# Reading a Helical Interface on Arsenate Reductase

The target was arsenate reductase, an enzyme that converts arsenate to arsenite; the sequence used here may be a single domain of it.

Target sequence: MNSPGDTMKTPPHVLFVCVKNGGKSQMAAGLMNNIAGDSVDVASGGTKPGTSLNQLSVDSLAELGIDISEGSPKPVTPADLEAADVVVTLGREAKVHAPDGTRLETWDTDEPSERGIDGIERMRLVRDDISERVKDLLSRLQS

The binder was a minibinder of 71 residues built from helices.

Starting design: DRERERAEFLRLLYRFIKLAKRVGNRPLFRFALRMAREVENNPDFKDVDEYAEILIEAVREYIRYLERAEQ

A model of the two together, with the target as the first chain:
């Protein structure tokens, strides 16, 4: 007789996707991992990955004590999609085909440059918008 | 051929990932995901001759076991 499933449960697996996987999706994954730790499994990828991380993204998270500098842009793979319970695309340009039974959300994140805010100040606002969305998603996964 | 065999094994591994999640076995889920990524990153599956056949059959048998356990 096995114990109840709660001793062997896998945590939810969240996949964050953007186009290049150098900024927004890396930040979302870093923020979620920082907030939730072992209560989630988190990954990120790009539909057309770039070659390097966005340094402003790295710097903005470092201000919160979150280090994503060891990461690198990488493609979204079919295995990542199959493993995910939730796939989140950040922005409207990143398109993925989620497998049956996998939840797909699109986050149309804030773009402060449209109101004249640039540089690190812009990135802090983007980070904070993503952080609120991450917290909201976590509350939905944990309920 | 090799391409068809690789594609069939990947489909089996995706099913394996889903089953491991359903039964709540985190080490098994991580193993299945890692295995799938290794096959995805190896377009020339033929270089894993006898081991590939053994792995495919082992995964197939474990999937059958998991499916019976869900009854």
């Amino acid at each position: 007789m096995n114990s109840p499933g709660d001793t062997m449960k896998t945590p939810p697996h969240v996949l964050f996707v953007c186009v290049k996987n150098g900024g927004k999706s890396q930040m979302a994954a870093g923020l979620m991992n920082n907030i939730a730790g072992d209560s989630v499994d988190v990954a990120s990828g790009g539909t057309k990955p770039g070659t390097s991380l966005n340094q402003l993204s790295v710097d903005s998270l470092a201000e919160l004590g979150i280090d994503i500098s060891e990461g690198s842009p990488k493609p979204v793979t079919p295995a990542d999609l199959e493993a995910a319970d939730v796939v989140v695309t950040l922005g409207r340009e990143a398109k993925v085909h989620a497998p049956d039974g996998t939840r797909l959300e699109t986050w149309d994140t804030d773009e402060p440059s449209e109101r004249g805010i640039d540089g690190i100040e812009r990135m802090r606002l983007v980070r904070d918008d993503i952080s609120e969305r991450v917290k909201d998603l976590l509350s939905r996964l944990q309920s | 051929d090799r391409e068809r065999e690789r594609a069939e094994f990947l489909r089996l591994l995706y099913r394996f990932i889903k089953l491991a999640k359903r039964v709540g076995n985190r080490p098994l889920f991580r193993f299945a995901l890692r295995m799938a990524r290794e096959v995805e990153n190896n377009p020339d599956f033929k270089d894993v001759d006898e081991y590939a056949e053994i792995l495919i059959e082992a995964v197939r048998e474990y999937i059958r076991y998991l499916e019976r356990a869900e009854q």

All structures and all outcomes described here were computed; none was measured in the laboratory.

In the starting model, the binder's first two helices carried the interface. On helix 1, Tyr14 lay against Pro78, Ala79 and Glu82 of the target, Ile17 met Ala83, and Lys18 rested on Glu82. Lys21 formed a salt bridge with Asp85 and a hydrogen bond to the backbone of Ala83. On helix 2, Phe29 filled a space lined by Thr10, His13 and Ala83, while Leu33 covered Ala79 and Ala83. Around this apolar strip sat charged side chains: Arg26 and Arg30 both paired with Asp41, Arg37 paired with Asp80, and Glu40 reached Thr77 and Ala79. The target thus offered a small, alanine-rich helical surface edged with acidic residues. This starting design was the first lead.

## p.Glu40Lys

The p.Glu40Lys design was disfavored by the calculation, and the lead stayed as it was. In helix 2, the binder's Glu40 had made hydrogen bonds to Thr77 and to the backbone of Ala79, and had also lain against Ala79. The lysine variant could not be placed reliably, so its own contacts are unknown. The reversal of charge probably cost the binder those hydrogen bonds.

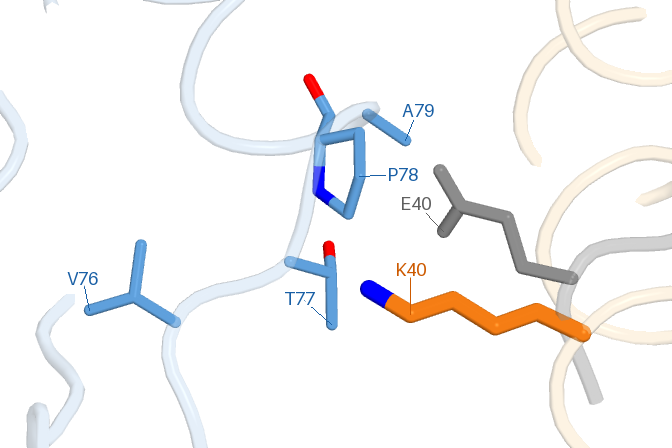
p.Glu40Lys near target residues Thr77, Pro78 and Ala79, with the old side chain in gray, the new one in orange and the target in blue. Throughout, dashed lines are the polar contacts of just the one model drawn; some don't hold up in repeat predictions, and the text doesn't count them.

## p.Lys18His/p.Ala20Val

This double mutation came out behind in the prediction, and neither change was kept. On helix 1, Lys18 had rested on the target's Glu82, while Ala20 only grazed Thr10. The model of the variant was too uncertain to show what replaced them. Histidine is less reliably positive than lysine, which may have suited Glu82 poorly, but the two mutations were not separated.

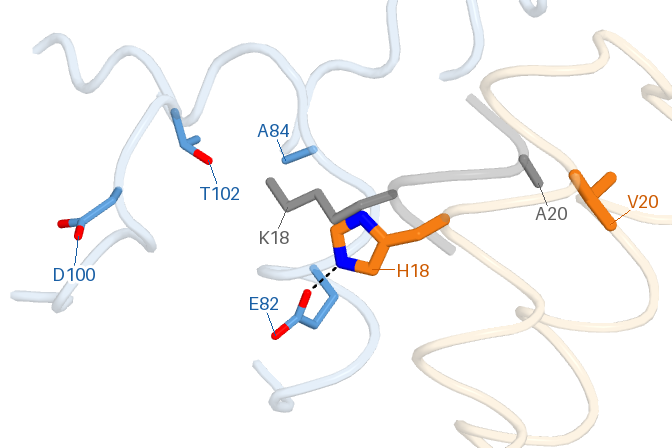
p.Lys18His/p.Ala20Val beside target residues Glu82, Ala84, Asp100 and Thr102.

## p.Ile17Gln

The p.Ile17Gln design was inferior by the score, leaving the current lead in place. Ile17, on helix 1, had pressed against the methyl side chain of the target's Ala83. No trustworthy arrangement emerged for glutamine. A polar amide is likely a poorer match than an aliphatic chain for that apolar neighbor.

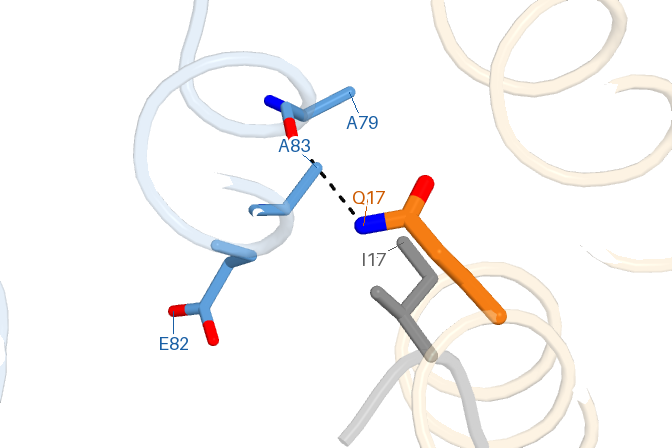
p.Ile17Gln facing target residues Ala79, Glu82 and Ala83.

## p.Lys21Leu/p.Val23Leu

With these two mutations the modelled interface deteriorated, so the lead kept Lys21 and Val23. Lys21 had joined helix 1 to the target through a salt bridge with Asp85 and a hydrogen bond to the backbone of Ala83; Val23 had only a marginal contact with Met8. The variant's binding pose was unclear. Leucine cannot replace lysine's charge or its hydrogen bond, a plausible reason for the setback, although the part played by position 23 remains open.

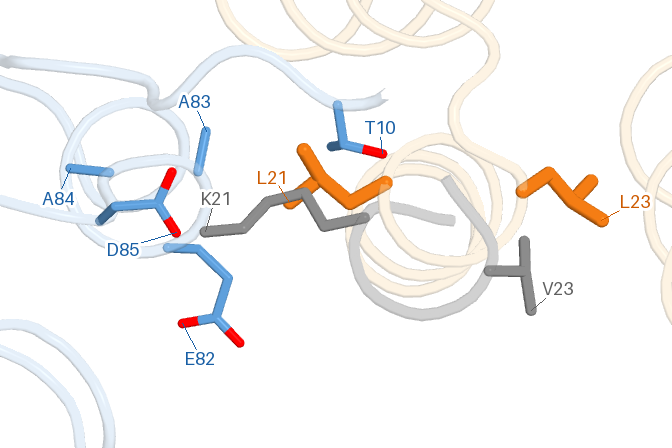
p.Lys21Leu/p.Val23Leu near target residues Thr10, Ala83, Ala84 and Asp85.

## p.Arg2Glu/p.Lys18Arg

This pair made little difference by the score, and the lead was not replaced. Residue 2 had no steady contact with the target before or after the change. At position 18, contact between lysine and Glu82 gave way to a modelled salt bridge between arginine and the same residue. Both side chains are positive, which may be why the exchange was tolerated.

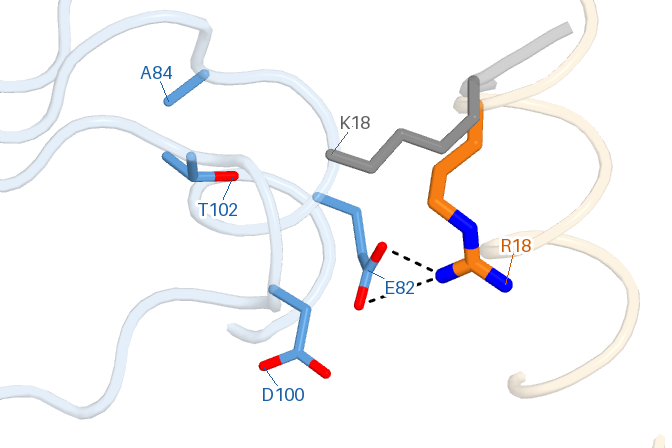
p.Lys18Arg, from the double mutant, near target residues Glu82, Ala84, Asp100 and Thr102.

## p.Arg26Ala/p.Glu40Gln

The calculation disfavored this combination, and both original residues remained in the lead. Arg26, near the start of helix 2, had lain on Pro11 and formed a salt bridge with Asp41. Glu40, farther along the helix, had contacted Thr77 and Ala79. The variant's pose was not dependable. Alanine removes the charge that paired with Asp41, a likely loss, but the contribution of glutamine at position 40 cannot be separated from it.

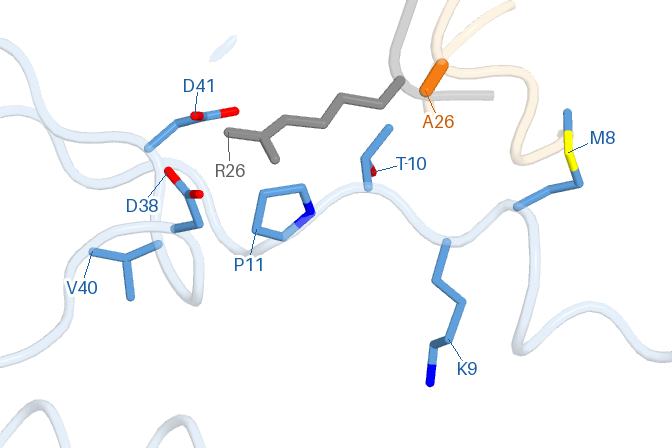
p.Arg26Ala, from the double mutant, near target residues Thr10, Pro11 and Asp41.

## p.Ile17Val/p.Leu33Ala

The double mutant ranked below the current lead, which therefore did not change. Ile17 had touched Ala83 from helix 1, and Leu33 had covered Ala79 and Ala83 from helix 2. Both replacements are apolar but smaller, so a loss of packing is a reasonable inference. The new contacts could not be modelled confidently, nor could the blame be divided between the two positions.

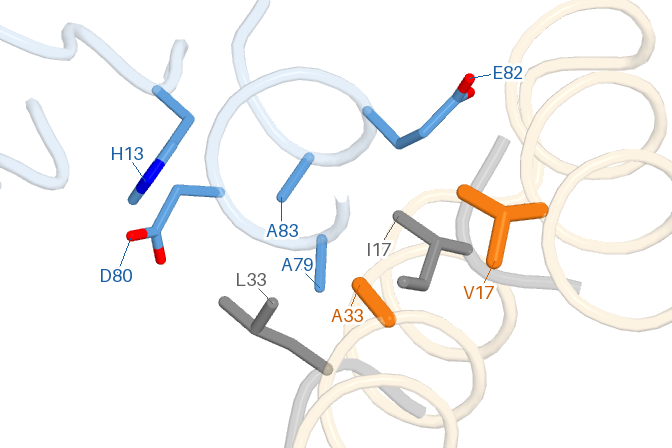
p.Ile17Val/p.Leu33Ala against target residues His13, Ala79, Glu82 and Ala83.

## p.Lys18Arg/p.Arg30Asp

This design came out ahead in the prediction and became the current lead, carrying both Arg18 and Asp30 forward. Arg18 formed a salt bridge with Glu82, hydrogen bonds to the backbone of Glu82 and Asp100, and another to Thr102. Ile17 gained contact with Glu82. In exchange, Arg30's salt bridge with Asp41 disappeared, Asp30 made no steady contact, and Glu40 lost its hydrogen bond to Thr77.

Arginine's several polar groups may have helped at the acidic edge. Yet Lys18Arg had made little difference when paired with Arg2Glu, so the gain cannot be assigned to Arg18 alone, and Asp30 was not tested by itself.

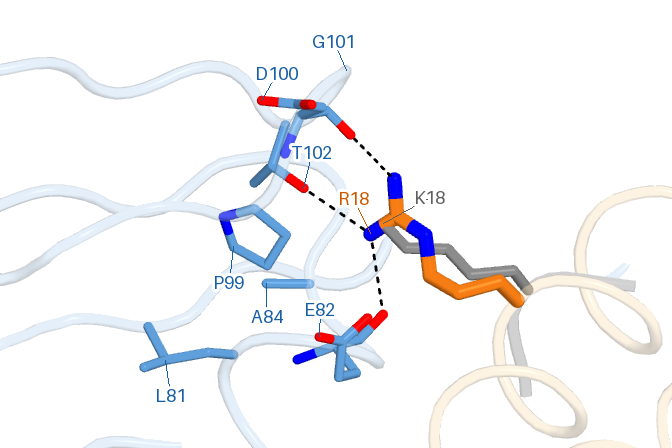
p.Lys18Arg, from the double mutant, near target residues Glu82, Asp100, Gly101 and Thr102.

## p.Tyr14Phe/p.Phe29Asp

This combination was strongly disfavored by the calculation, and neither mutation entered the lead. Tyr14 had lain across Pro78, Ala79 and Glu82; Phe29 had contacted Thr10, His13 and Ala83. With no reliable pose for the variant, their replacements cannot be described. Putting a negative charge where Phe29 had met Ala83 was probably unfavorable, but the effect of Tyr14Phe was not isolated.

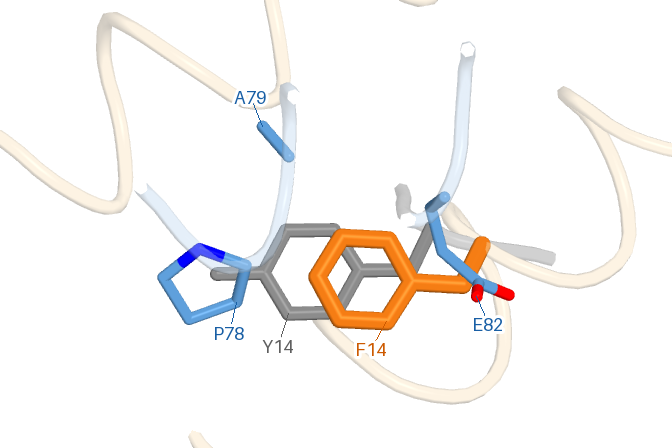
p.Tyr14Phe, from the double mutant, against target residues Pro78, Ala79 and Glu82.

## p.Arg18Gln/p.Glu40Asp

The modelled interface deteriorated sharply with this pair, so Arg18 and Glu40 stayed. Arg18 had linked helix 1 to Glu82, Asp100 and Thr102, while Glu40 still held the backbone of Ala79. The altered interface could not be resolved with confidence. Glutamine lacks arginine's positive charge and so cannot keep the salt bridge with Glu82. Aspartate retains glutamate's charge on a shorter side chain, but its share of the loss is unknown.

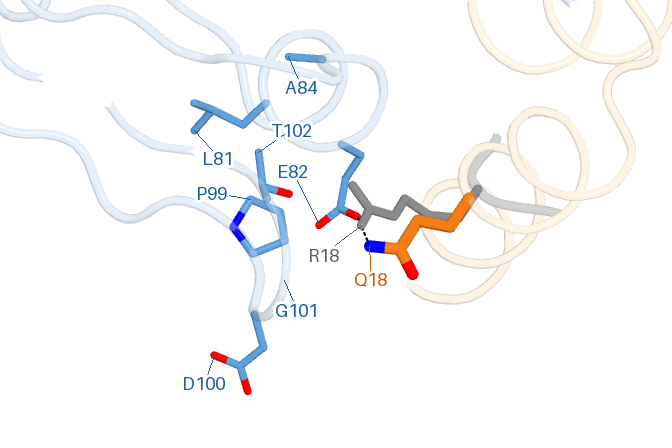
p.Arg18Gln, from the double mutant, near target residues Glu82, Asp100, Gly101 and Thr102.

## p.Tyr14Lys/p.Arg26His

This double mutant was far inferior by the score and left the lead untouched. Tyr14 had covered Pro78, Ala79 and Glu82; Arg26 had rested on Thr10 and Pro11 while pairing with Asp41. Where the new side chains settled is uncertain. Lysine gives up the aromatic surface of tyrosine, which may have weakened packing on Pro78 and Ala79, but the histidine change at position 26 came with it.

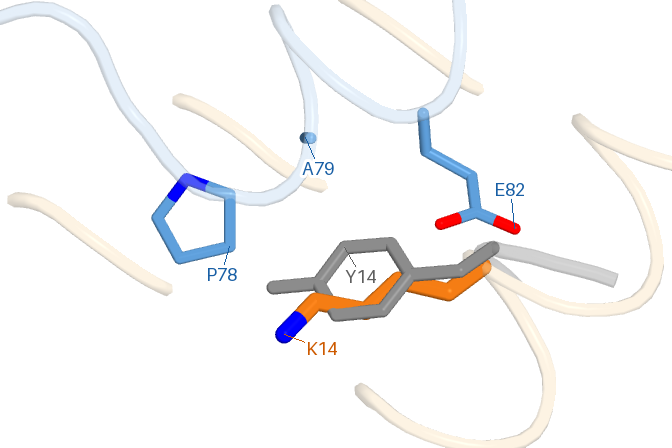
p.Tyr14Lys, from the double mutant, beside target residues Pro78, Ala79 and Glu82.

## p.Gly24Pro/p.Glu40Lys

The pair fell far behind in the prediction, and the lead retained Gly24 and Glu40. Gly24, in the loop between the first two helices, had only slight contact with Met8, Lys9 and Thr10. Glu40 had held Ala79. No firm model of the variant was available. Glu40Lys had already been disfavored alone in the starting design, so it probably contributed here. Whether proline in the loop added to the damage is unresolved.

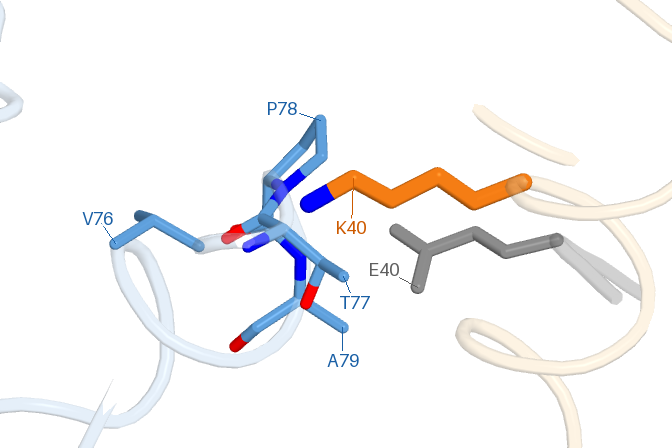
p.Glu40Lys, from the double mutant, near target residues Thr77, Pro78 and Ala79.

## p.Phe29Leu/p.Glu40Asp

This design was also heavily disfavored by the calculation; neither mutation was adopted. Phe29 had met Thr10, His13 and Ala83, and Glu40 had contacted Ala79 and its backbone. The variant's contacts remained undetermined. Leucine is apolar but lacks phenylalanine's aromatic ring, which may have mattered beside His13. Since Glu40Asp accompanied it, the result does not rule out leucine by itself.

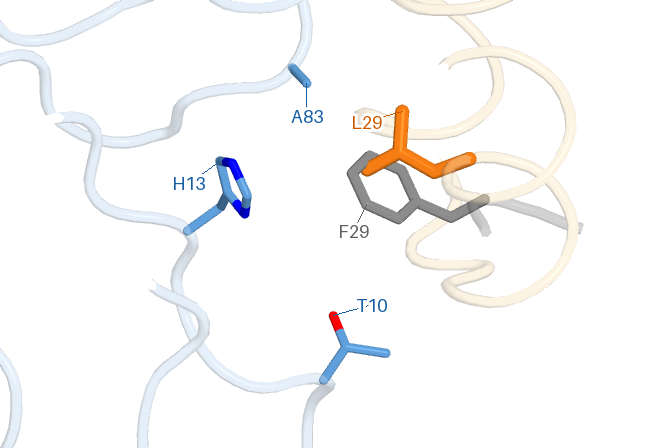
p.Phe29Leu, from the double mutant, near target residues Thr10, His13 and Ala83.

## p.Tyr65Phe

The p.Tyr65Phe design was nearly level with the lead in the calculation, and the lead was unchanged. Tyr65, on helix 3, had no steady contact with the target; Phe65 was modelled against Thr7. One added contact at the margin evidently did not amount to a clear predicted gain.

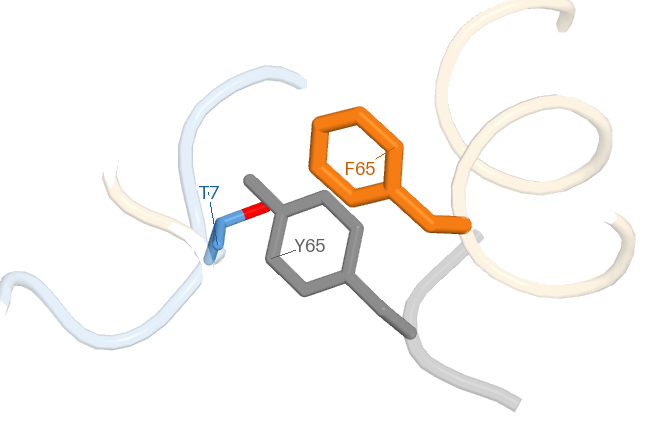
p.Tyr65Phe near target residue Thr7.

## p.Lys21Arg

The p.Lys21Arg design was inferior by the score, and lysine remained. Lys21 had paired with Asp85, touched Ala83, and made a hydrogen bond to the backbone of Ala83. Arg21 kept the salt bridge and contact with Asp85, but its hydrogen bond moved to the backbone of Ala84 and contact with Ala83 was lost. These modest shifts do not clearly explain the result. They do show that the same charge and a similar set of contacts need not give an equal prediction.

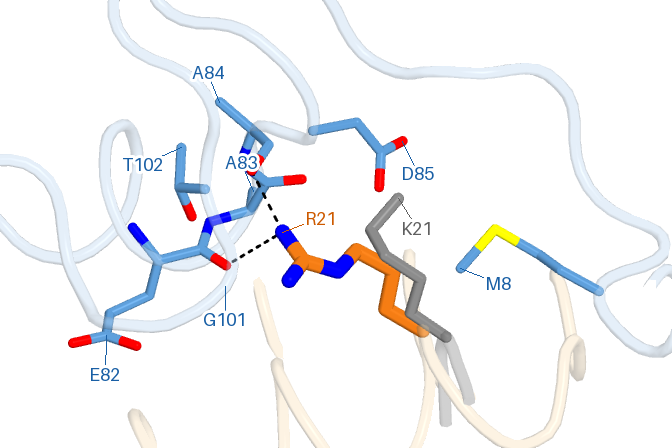
p.Lys21Arg near target residues Glu82, Ala83, Ala84 and Asp85.

## p.Tyr14Ile/p.Phe29Thr

The modelled interface improved greatly, and both mutations passed into the new lead. Ile14 kept contact with Pro78 and Ala79 but gave up Glu82, while Thr29 kept only Ala83 from the set once touched by Phe29.

The whole pose shifted. Lys21 now made hydrogen bonds to Thr102 and the backbone of Glu82, replacing the one to the backbone of Ala83, and Arg26 gained one to the backbone of Pro11. Arg18 lost its hydrogen bonds to Thr102 and the backbone of Asp100. The smaller side chains may have allowed this resettling, but the two mutations were not tested apart.

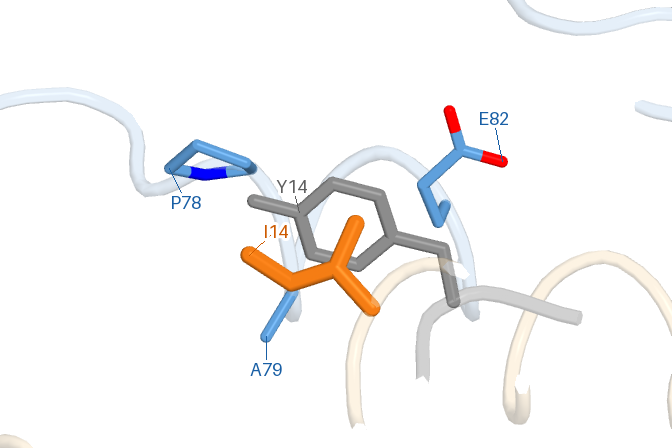
p.Tyr14Ile, from the double mutant, against target residues Pro78, Ala79 and Glu82.

## p.Ile14Tyr/p.Pro27Glu

This combination came out far behind in the prediction, so the lead kept Ile14 and Pro27. Ile14 had packed against Pro78 and Ala79, and Pro27, on helix 2, had brushed Pro4 and Thr10. The model gave no secure view of the replacements. Tyrosine's greater bulk may no longer have suited the shifted pose, though this test alone could not separate it from the change at position 27.

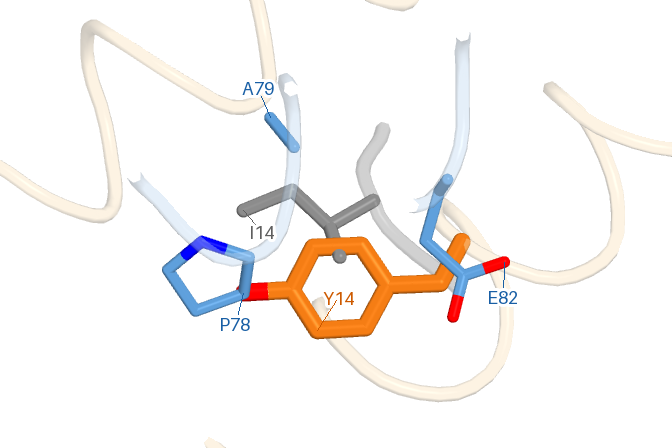
p.Ile14Tyr, from the double mutant, near target residues Pro78, Ala79 and Glu82.

## p.Pro27Glu

On its own, p.Pro27Glu was favored by the calculation and joined the lead. Glu27 grazed Asp6 and Thr10, where Pro27 had grazed Pro4 and Thr10, and Lys21 lost its contact with Ala83. Such faint contacts do not explain the improvement, especially with an acidic neighbor in Asp6. The result does clarify the preceding design: because Pro27Glu was favorable alone, the return to Tyr14 was the likely source of that large predicted loss.

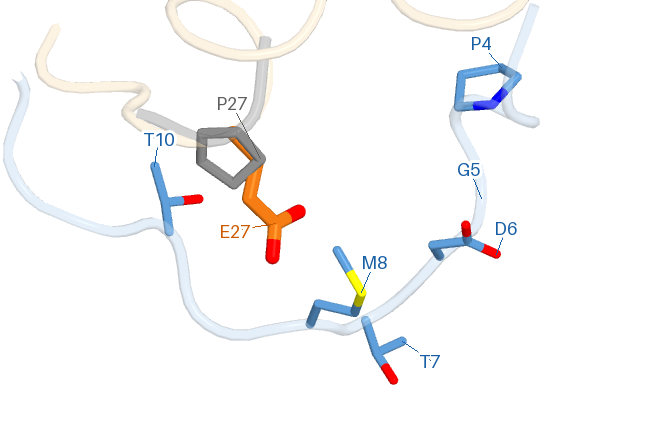
p.Pro27Glu near target residues Pro4, Asp6 and Thr10.

## p.Ile14Trp/p.Glu38Asp

This design was far inferior by the score, and the lead remained unchanged. Ile14 had rested on Pro78 and Ala79, whereas Glu38, on helix 2, had no steady target contact. The variant could not be positioned confidently. Tryptophan is much larger than isoleucine, so crowding is a plausible cause, although Glu38Asp was not tested separately.

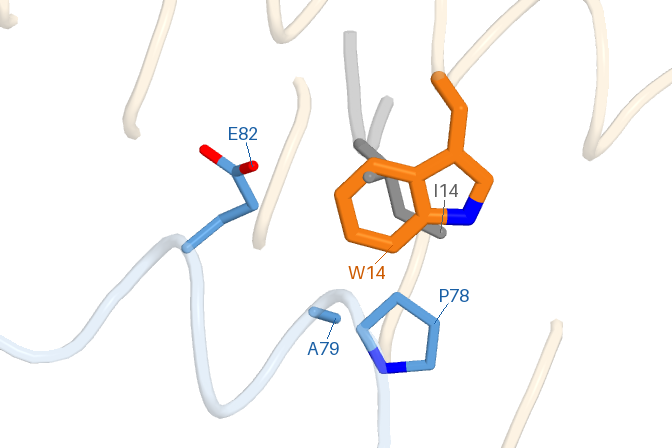
p.Ile14Trp, from the double mutant, near target residues Pro78, Ala79 and Glu82.

## The final lead

The best design overall was the lead carrying p.Tyr14Ile/p.Lys18Arg/p.Pro27Glu/p.Phe29Thr/p.Arg30Asp. It was predicted to be far better than the starting design, with a confidently modelled interface.

Final design: DRERERAEFLRLLIRFIRLAKRVGNRELTDFALRMAREVENNPDFKDVDEYAEILIEAVREYIRYLERAEQ

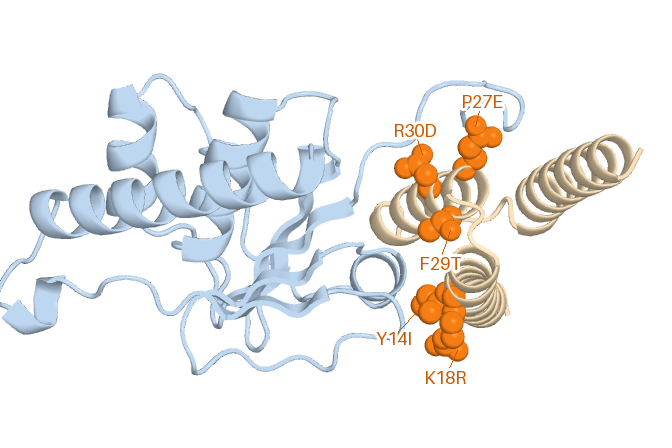
The whole final complex, with the target in pale blue, the binder in pale orange and the side chains that differ from the start as orange spheres.

## What this target wants from a binder

The predictions favor a compact apolar center. In the final model, Ile14 lay on Pro78 and Ala79, Ile17 on Ala79, Glu82 and Ala83, Thr29 on Ala83, and Leu33 on His13, Ala79, Asp80 and Ala83. Position 14 favored isoleucine once Thr29 was present; tyrosine and tryptophan then fared far worse, with the evidence clearer against tyrosine. At position 17, an aliphatic side chain is preferred to polar glutamine. Shrinking positions 17 and 33 together was also disfavored, though neither was tested alone. Thr29 succeeded alongside Ile14, while aspartate and leucine at position 29 failed only in combination with other mutations.

Around that center, the target's acidic residues favor positive side chains. Arg18 paired with Glu82, and Arg26 with Asp85. Arg34 paired with Asp41, and Arg37 with both Asp41 and Asp80; neither was varied. Lysine was favored over arginine at position 21, where it reached Thr102 and the backbones of Glu82 and Ala84. Charge alone is therefore not a sufficient guide.

Negative side chains had their own places. Asp30 formed a hydrogen bond with His13 in the final model, and Glu27 was favored despite only faint contacts. Glu40 is best kept: lysine was disfavored there even alone, while the evidence against aspartate and glutamine is clouded by companion mutations. Overall, the predictions favor modest apolar side chains against the alanine-rich helix, well-placed positive ones along its acidic rim, and caution about adding bulk at position 14 or removing charge at positions 18, 21 and 26.